Biochemist: The target is a bacterial acetyltransferase: MQVTSVSVEEFDRLVEVWEAAVRATHHFLSEEDIAHFRPLVRNEFLQAVSLFAVRDARGVVTGFAGVANGKLEMLFVHPAHHGAGIGRCLVEHAIEAHEVVEVDVNEQNPQAVGFYERLGFSTYRRSPTDGMGKPFPILHMRLRAPRRQDDEERRGHEA

The starting minibinder is: MSEERRKEAIEFLEKHAEFLKTQQEIIENADFISDEDYEYIKKVIEKLRKDELTDEEAEKYMEFLRALLRKAMRMFGRFIGAGYYEFYKNR

Folding the sequences together gives this model.
């Protein structure tokens, strides 16, 4: 499974993937929420991160991730492609190619917490509210120490 | 700095700073961009128009604005963030 960069010409497709992913759980998000955020995602938030994607055989994006400063900021997989390991592939690429070490996860989404735990992240801090100050606790997760002890010893010279 | 890169930097800074400022005025209690940060970006745009910045300096200010966009994005993390990934399957 190949992970590739994304061009600005593909942003409309990324928005389609985001929208399809969030619509798959309509009971959680309203149509008004989706309509409000669609232009923000398209015109602002995709510009704020480094983007990469997995594509089908015809080159169409099926999932994408956005990263910045060692943090995984966005991760969306089109619901028609769930169960194909696309999410794992994108996060593994984020870790390996973009040196991602952190992700924030909603505490009330234990499946997402489990997903990131299986990928080597563990919670190091909890915020009782989200970024809007609402009572949606956030687990701040960090990738655990590297599997190779020699690399850890060499990095012990923190400067 | 090439004319193409300078024009692109100006367009980026103008578009996204104006967006954040406008959304802040519309959305109650939003804190996307401070008056001080907004005025700072406007001064950077003026320097770009006068061709007074290097490529590296321009990129630094564009990254400053990207950081503000990321703060705004995290404010809506339940809708946009990577922590939302598994949520679709729990309902």
């Amino acid at each position: 499974m190949q992970v590739t960069s994304v061009s600005v010409e593909e942003f409309d497709r990324l928005v389609e993937v985001w929208e399809a992913a969030v619509r798959a759980t309509h009971h959680f998000l309203s149509e008004e929420d989706i309509a409000h955020f669609r232009p923000l995602v398209r015109n602002e938030f995709l510009q704020a991160v480094s983007l990469f994607a997995v594509r089908d055989a015809r080159g169409v994006v099926t999932g994408f991730a956005g990263v910045a400063n060692g943090k995984l900021e966005m991760l969306f997989v089109h619901p028609a492609h769930h169960g194909a390991g696309i999410g794992r592939c994108l996060v593994e690429h984020a870790i390996e190619a973009h040196e991602v070490v952190e992700v924030d996860v909603n505490e009330q989404n234990p499946q997402a917490v489990g997903f990131y735990e299986r990928l080597g992240f563990s919670t190091y801090r909890r915020s009782p509210t989200d970024g809007m100050g609402k009572p949606f606790p956030i687990l701040h997760m960090r990738l655990r120490a590297p599997r190779r002890q020699d690399d850890e010893e060499r990095r012990g010279h923190e400067a | 700095m090439s004319e193409e890169r300078r024009k692109e930097a100006i367009e980026f800074l103008e578009k996204h700073a104006e967006f954040l400022k406008t959304q802040q005025e519309i959305i109650e209690n939003a804190d996307f961009i401070s008056d001080e940060d907004y005025e700072y970006i406007k001064k950077v745009i003026e320097k770009l128009r006068k061709d007074e910045l290097t490529d590296e300096e321009a990129e630094k200010y564009m990254e400053f604005l990207r950081a503000l966009l990321r703060k705004a994005m995290r404010m809506f993390g339940r809708f946009i963030g990577a922590g939302y990934y598994e949520f679709y399957k729990n309902r």

Structural biologist: The structures and binding effects are predictions, not measurements, and could be mistaken.

Biochemist: Does changing R to E at position 66, A to V at 72 and F to R at 87 weaken the binder?

Structural biologist: Yes, predicted binding is weaker, so the parent sequence stays. Binder F87 originally rests against target F28 and N109, while the other two positions only graze the surface. The variant cannot be placed reliably, leaving the cause unclear.

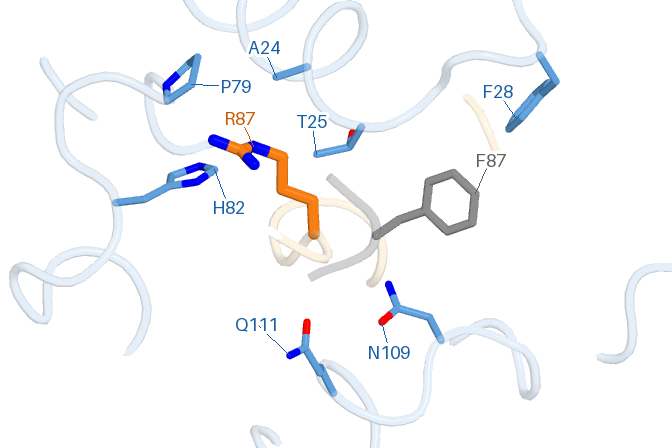
F to R at position 87 near target F28 and N109, with the old side chain gray, the new orange and target residues blue. These views use one predicted model apiece and draw its polar contacts as dashes; the text counts only contacts that most of the models share.

Biochemist: Is Y to W at position 84, with E to R at 86, an improvement or a regression?

Structural biologist: A predicted improvement, and both carry forward. In the binder's loop, Y84 touches only target F28; the larger W84 adds H26, N106, Q108 and N109, hydrogen bonding to both asparagines. Binder R86 trades target A112 and F115 for T25 and a hydrogen bond to Q111. The broader aromatic surface plausibly helps, though neither change is isolated.

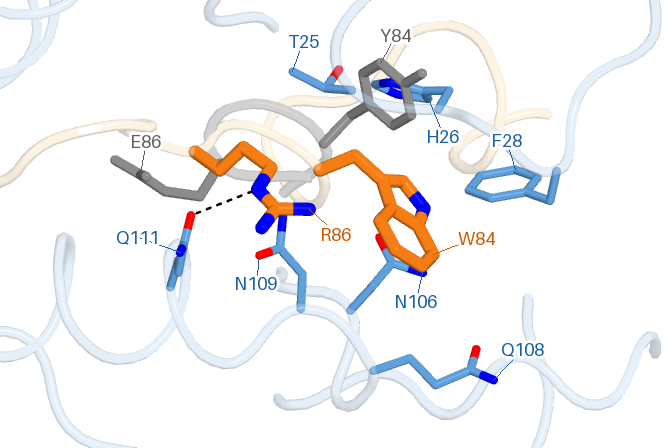
Y to W at position 84 and E to R at 86, with target T25, F28, N106 and Q111.

Biochemist: Tell me whether K to R at position 15 and R to M at 74 leave binding better or worse.

Structural biologist: Worse in the prediction, so both are dropped. On the binder's first helix, R15 swaps a hydrogen bond to target N43 for a salt bridge to E44. On its third helix, uncharged M74 loses the salt bridge to target E73. Packing also thins elsewhere, so no single loss explains it.

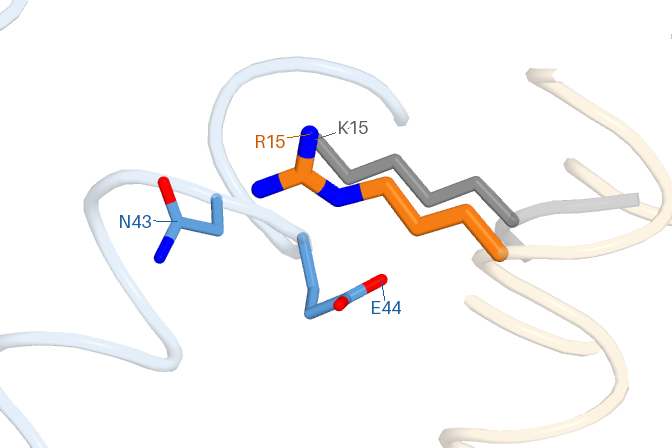
K to R at position 15 beside target N43 and E44.

Biochemist: Compare the parent sequence with K to R at position 15, R to W at 66 and G to K at 81. Which binds more tightly?

Structural biologist: The parent, by a wide predicted margin. Binder R66 lies against target A48, and G81 sits near target E73, M74 and F76. Larger side chains might crowd either spot, but the variant has no dependable placement to show it.

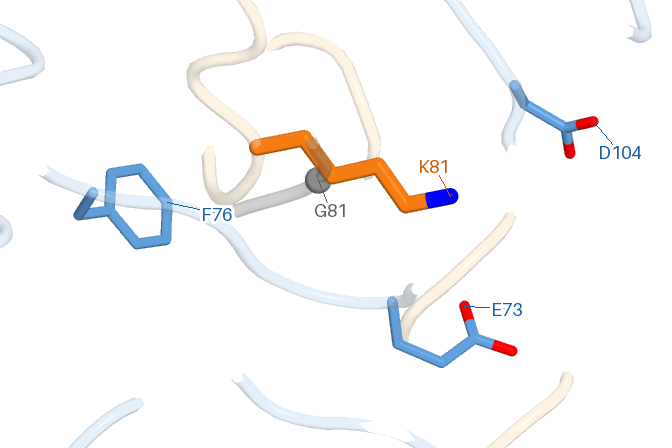
G to K at position 81 near target E73, F76 and D104.

Biochemist: Does binding get worse or better with M to S at position 75, R to K at 78 and R to Q at 91?

Structural biologist: Better, the prediction says, and all three are kept. Binder S75 gives up target M132 but gains a backbone hydrogen bond with G131. Binder K78 moves its salt bridge from target D130 to D33 and lays its chain along L29 and F37, which may suit this partly acidic, partly greasy patch. Binder position 91 goes from marginal contact to nothing lasting.

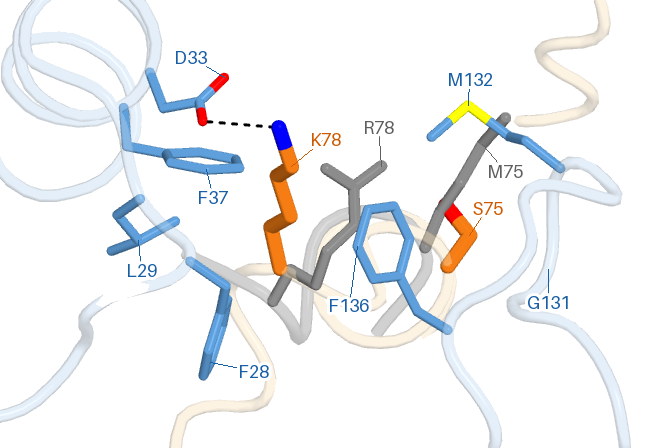
R to K at position 78 and M to S at 75, with target D33, F37 and G131.

Biochemist: Do F to R at position 19, R to N at 74 and F to P at 79 weaken binding?

Structural biologist: Yes, it is predicted to be far weaker, with no trustworthy bound structure. In the parent, which stays, F19 covers target L40 and E44, R74 pairs with target E73, and F79 nestles among target W18, F37, V41 and F45. Losing two aromatic rings probably hurts, and proline may distort the helix.

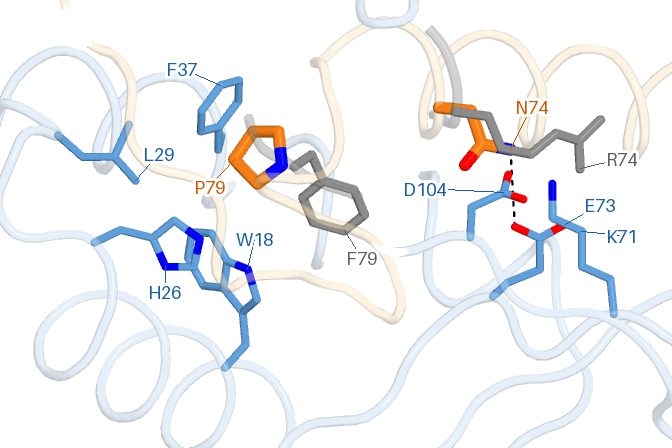
F to P at position 79 and R to N at 74, with target W18, F37 and E73.

Biochemist: Is E to A at position 63, G to I at 83 and Y to W at 88 an improvement or a regression?

Structural biologist: A large predicted regression, so it is discarded. Binder E63 and G83 only brush the target, and Y88 touches target Q111. The loop may need glycine's small size and flexibility, but the variant's placement is too uncertain to tell.

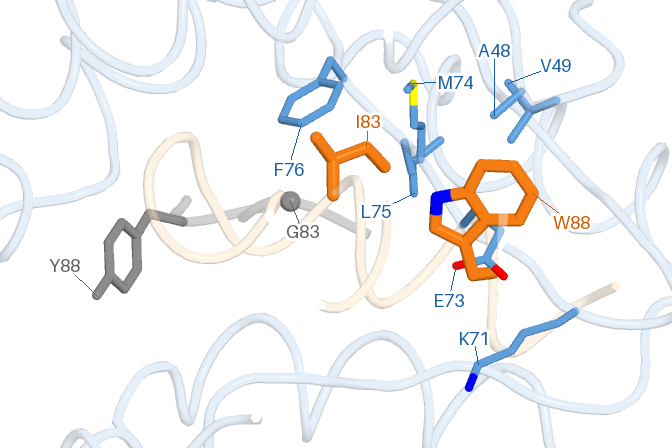
G to I at position 83 and Y to W at 88, overlaid on the parent's pose, with target E73, M74 and F76.

Biochemist: Tell me whether M to F at position 73 and A to R at 82 leave binding better or worse.

Structural biologist: Far worse, as modelled, and the parent stands. Binder M73 contacts target F45 and E73, while the backbone of A82 hydrogen bonds to target E73 and Y116. Extra bulk could prevent that close approach, although no reliable complex emerges.

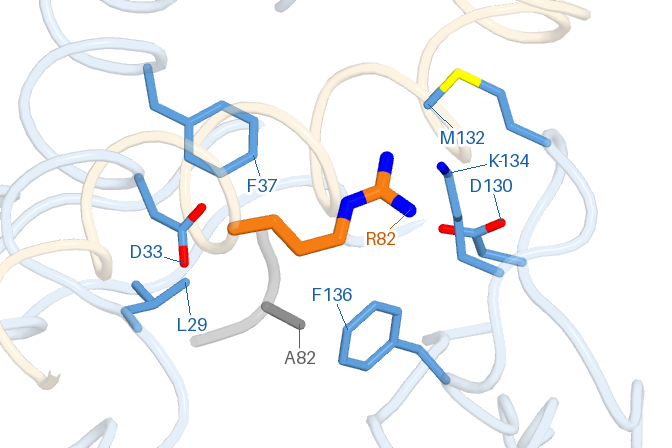
A to R at position 82, overlaid on the parent's pose, with target D33, F37 and D130.

Biochemist: Which binds more tightly, the parent sequence or a variant with A to V at position 72 and F to D at 87?

Structural biologist: The variant is predicted to, and becomes the parent. Binder V72 reaches target F45, where alanine has no lasting contact, while D87 gives up phenylalanine's packing against target Q111 and F115. The added hydrophobic contact may help, but V72 also appears in the unfavorable first step, so its company matters.

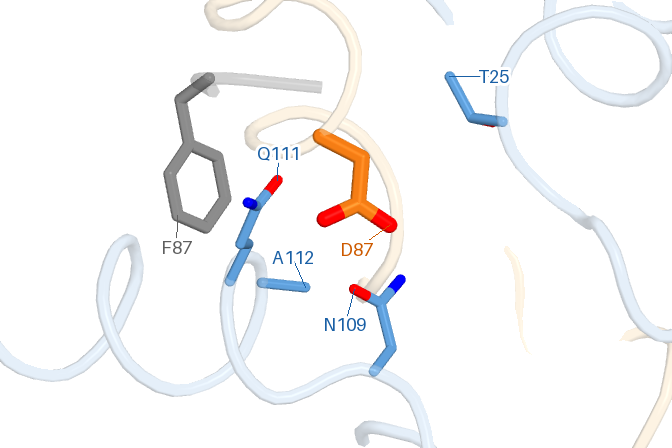
F to D at position 87, with the old binder overlaid on the new pose, near target T25 and Q111.

Biochemist: Does binding get worse or better with F to L at position 76, R to Y at 86 and K to F at 89?

Structural biologist: Worse is the expectation, so none is kept. The smaller binder L76 holds target F37 and F45 but loses L40 and M132, and the backbone bond to target G131 disappears. Binder Y86 and F89 turn glancing contacts into firmer ones with target Q111 and H82, apparently without compensating.

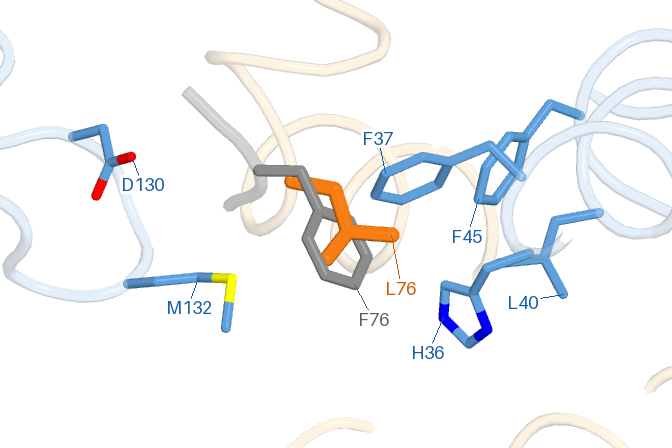
F to L at position 76 among target F37, L40, F45 and M132.

Biochemist: Do M to V at position 73 and A to F at 82 make a weaker binder?

Structural biologist: Yes, far weaker by prediction, and both are dropped. Binder M73 leans on target F45, and A82 tucks against target L72 and M74. The variant has no credible placement. This pair again seems to need a flexible chain and a small one, though their effects cannot be separated.

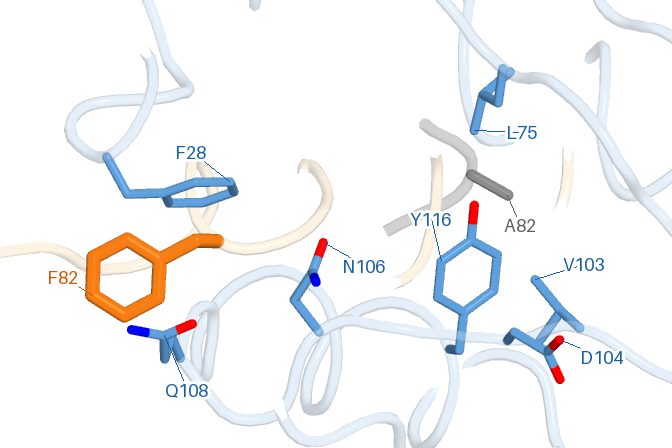
A to F at position 82, overlaid on the parent's pose, near target L75, D104 and Y116.

Biochemist: Is G to V at position 81, W to V at 84 and D to Q at 87 an improvement or a regression?

Structural biologist: A computed regression, leaving the parent unchanged. Binder W84, here against target V22, T25 and F76, gives way to a valine touching target F115 and Y116. Binder V81 gains target D104 as binder I80 loses it, and Q87 hardly engages. The loop seems to repack less favorably.

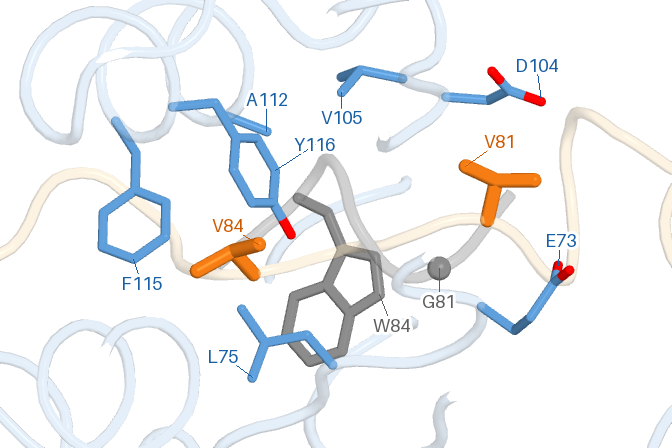
W to V at position 84 and G to V at 81, with target D104, F115 and Y116.

Biochemist: Tell me whether R to K at position 74, S to R at 75 and Y to F at 85 leave binding better or worse.

Structural biologist: Better, as predicted, and all carry forward. Binder R75 picks up target M132 and hydrogen bonds to the G131 backbone. Binder F85 keeps tyrosine's hydrophobic partners, target L75, V77 and F115, and adds a backbone bond to N109. Binder K74 loses the salt bridge to target E73 but also escapes target K71's like charge. The whole pose shifts, which obscures individual credit.

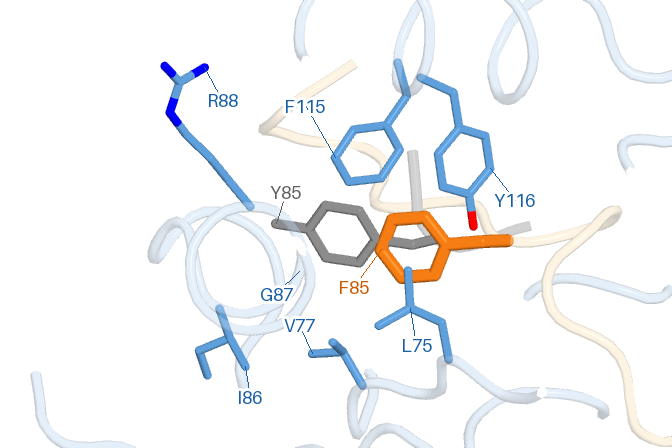
Y to F at position 85 beside target L75, V77 and F115.

Biochemist: Compare the parent sequence with I to F at position 80, K to F at 89 and Q to F at 91. Which binds more tightly?

Structural biologist: The parent, by far, in the prediction. Binder I80 fits among target V41, F45, M74 and F76; phenylalanine loses the last two and reaches W18, perhaps a poorer shape match. Binder F89 loses target H82, and F91's new packing around target F115 does not rescue the variant.

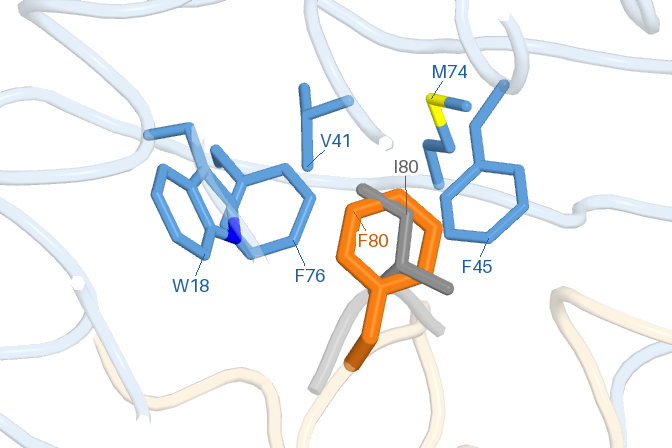
I to F at position 80 among target W18, V41, F45, M74 and F76.

Biochemist: Does binding get worse or better with L to I at position 69, M to R at 73 and I to V at 80?

Structural biologist: Far worse, as computed, so these are discarded. Binder L69 meets target A48, while M73 and I80 share the hydrophobic surface around target F45 and M74. Adding charge and trimming packing there probably hurts, though the variant's bound structure is unresolved.

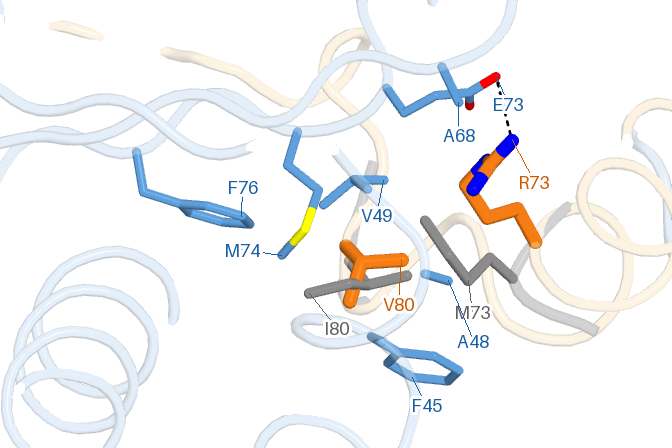
I to V at position 80 and M to R at 73, with target F45, V49 and M74.

Biochemist: Which design comes out best?

Structural biologist: The one from step thirteen, with a confidently modelled interface and far better predicted binding than the start: MSEERRKEAIEFLEKHAEFLKTQQEIIENADFISDEDYEYIKKVIEKLRKDELTDEEAEKYMEFLRALLRKVMKRFGKFIGAGWFRDYKNQ

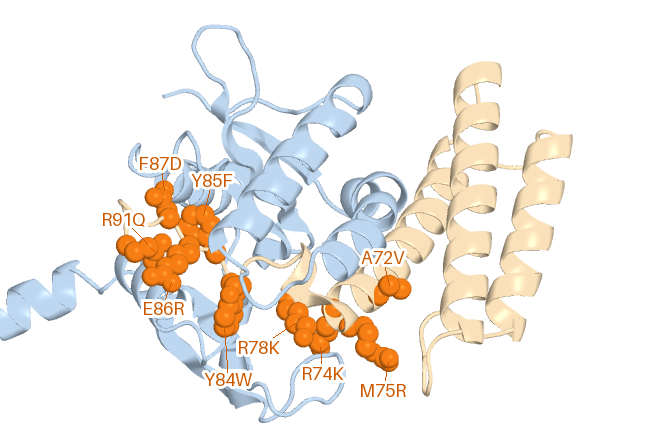
The final complex, target pale blue and binder pale orange, with side chains that differ from the start as orange spheres.

Biochemist: What does this target want from a binder?

Structural biologist: The predictions favor hydrophobic helix residues, binder F19, V72, M73, F76, F79 and I80, over the patch around target F37, F45 and M74. In the binder's loop, they favor small A82 and G83 making backbone hydrogen bonds, a broad W84 against target F28 and N106, aromatic F85 against target L75 and F115, and R86 bonding to target Q111. The salt bridge to target E73 appears dispensable.

They disfavor bulk at binder positions 81 to 83, charge or proline in the hydrophobic face, and smaller side chains at 76 and 84. Because the changes come in groups, each preference remains an inference.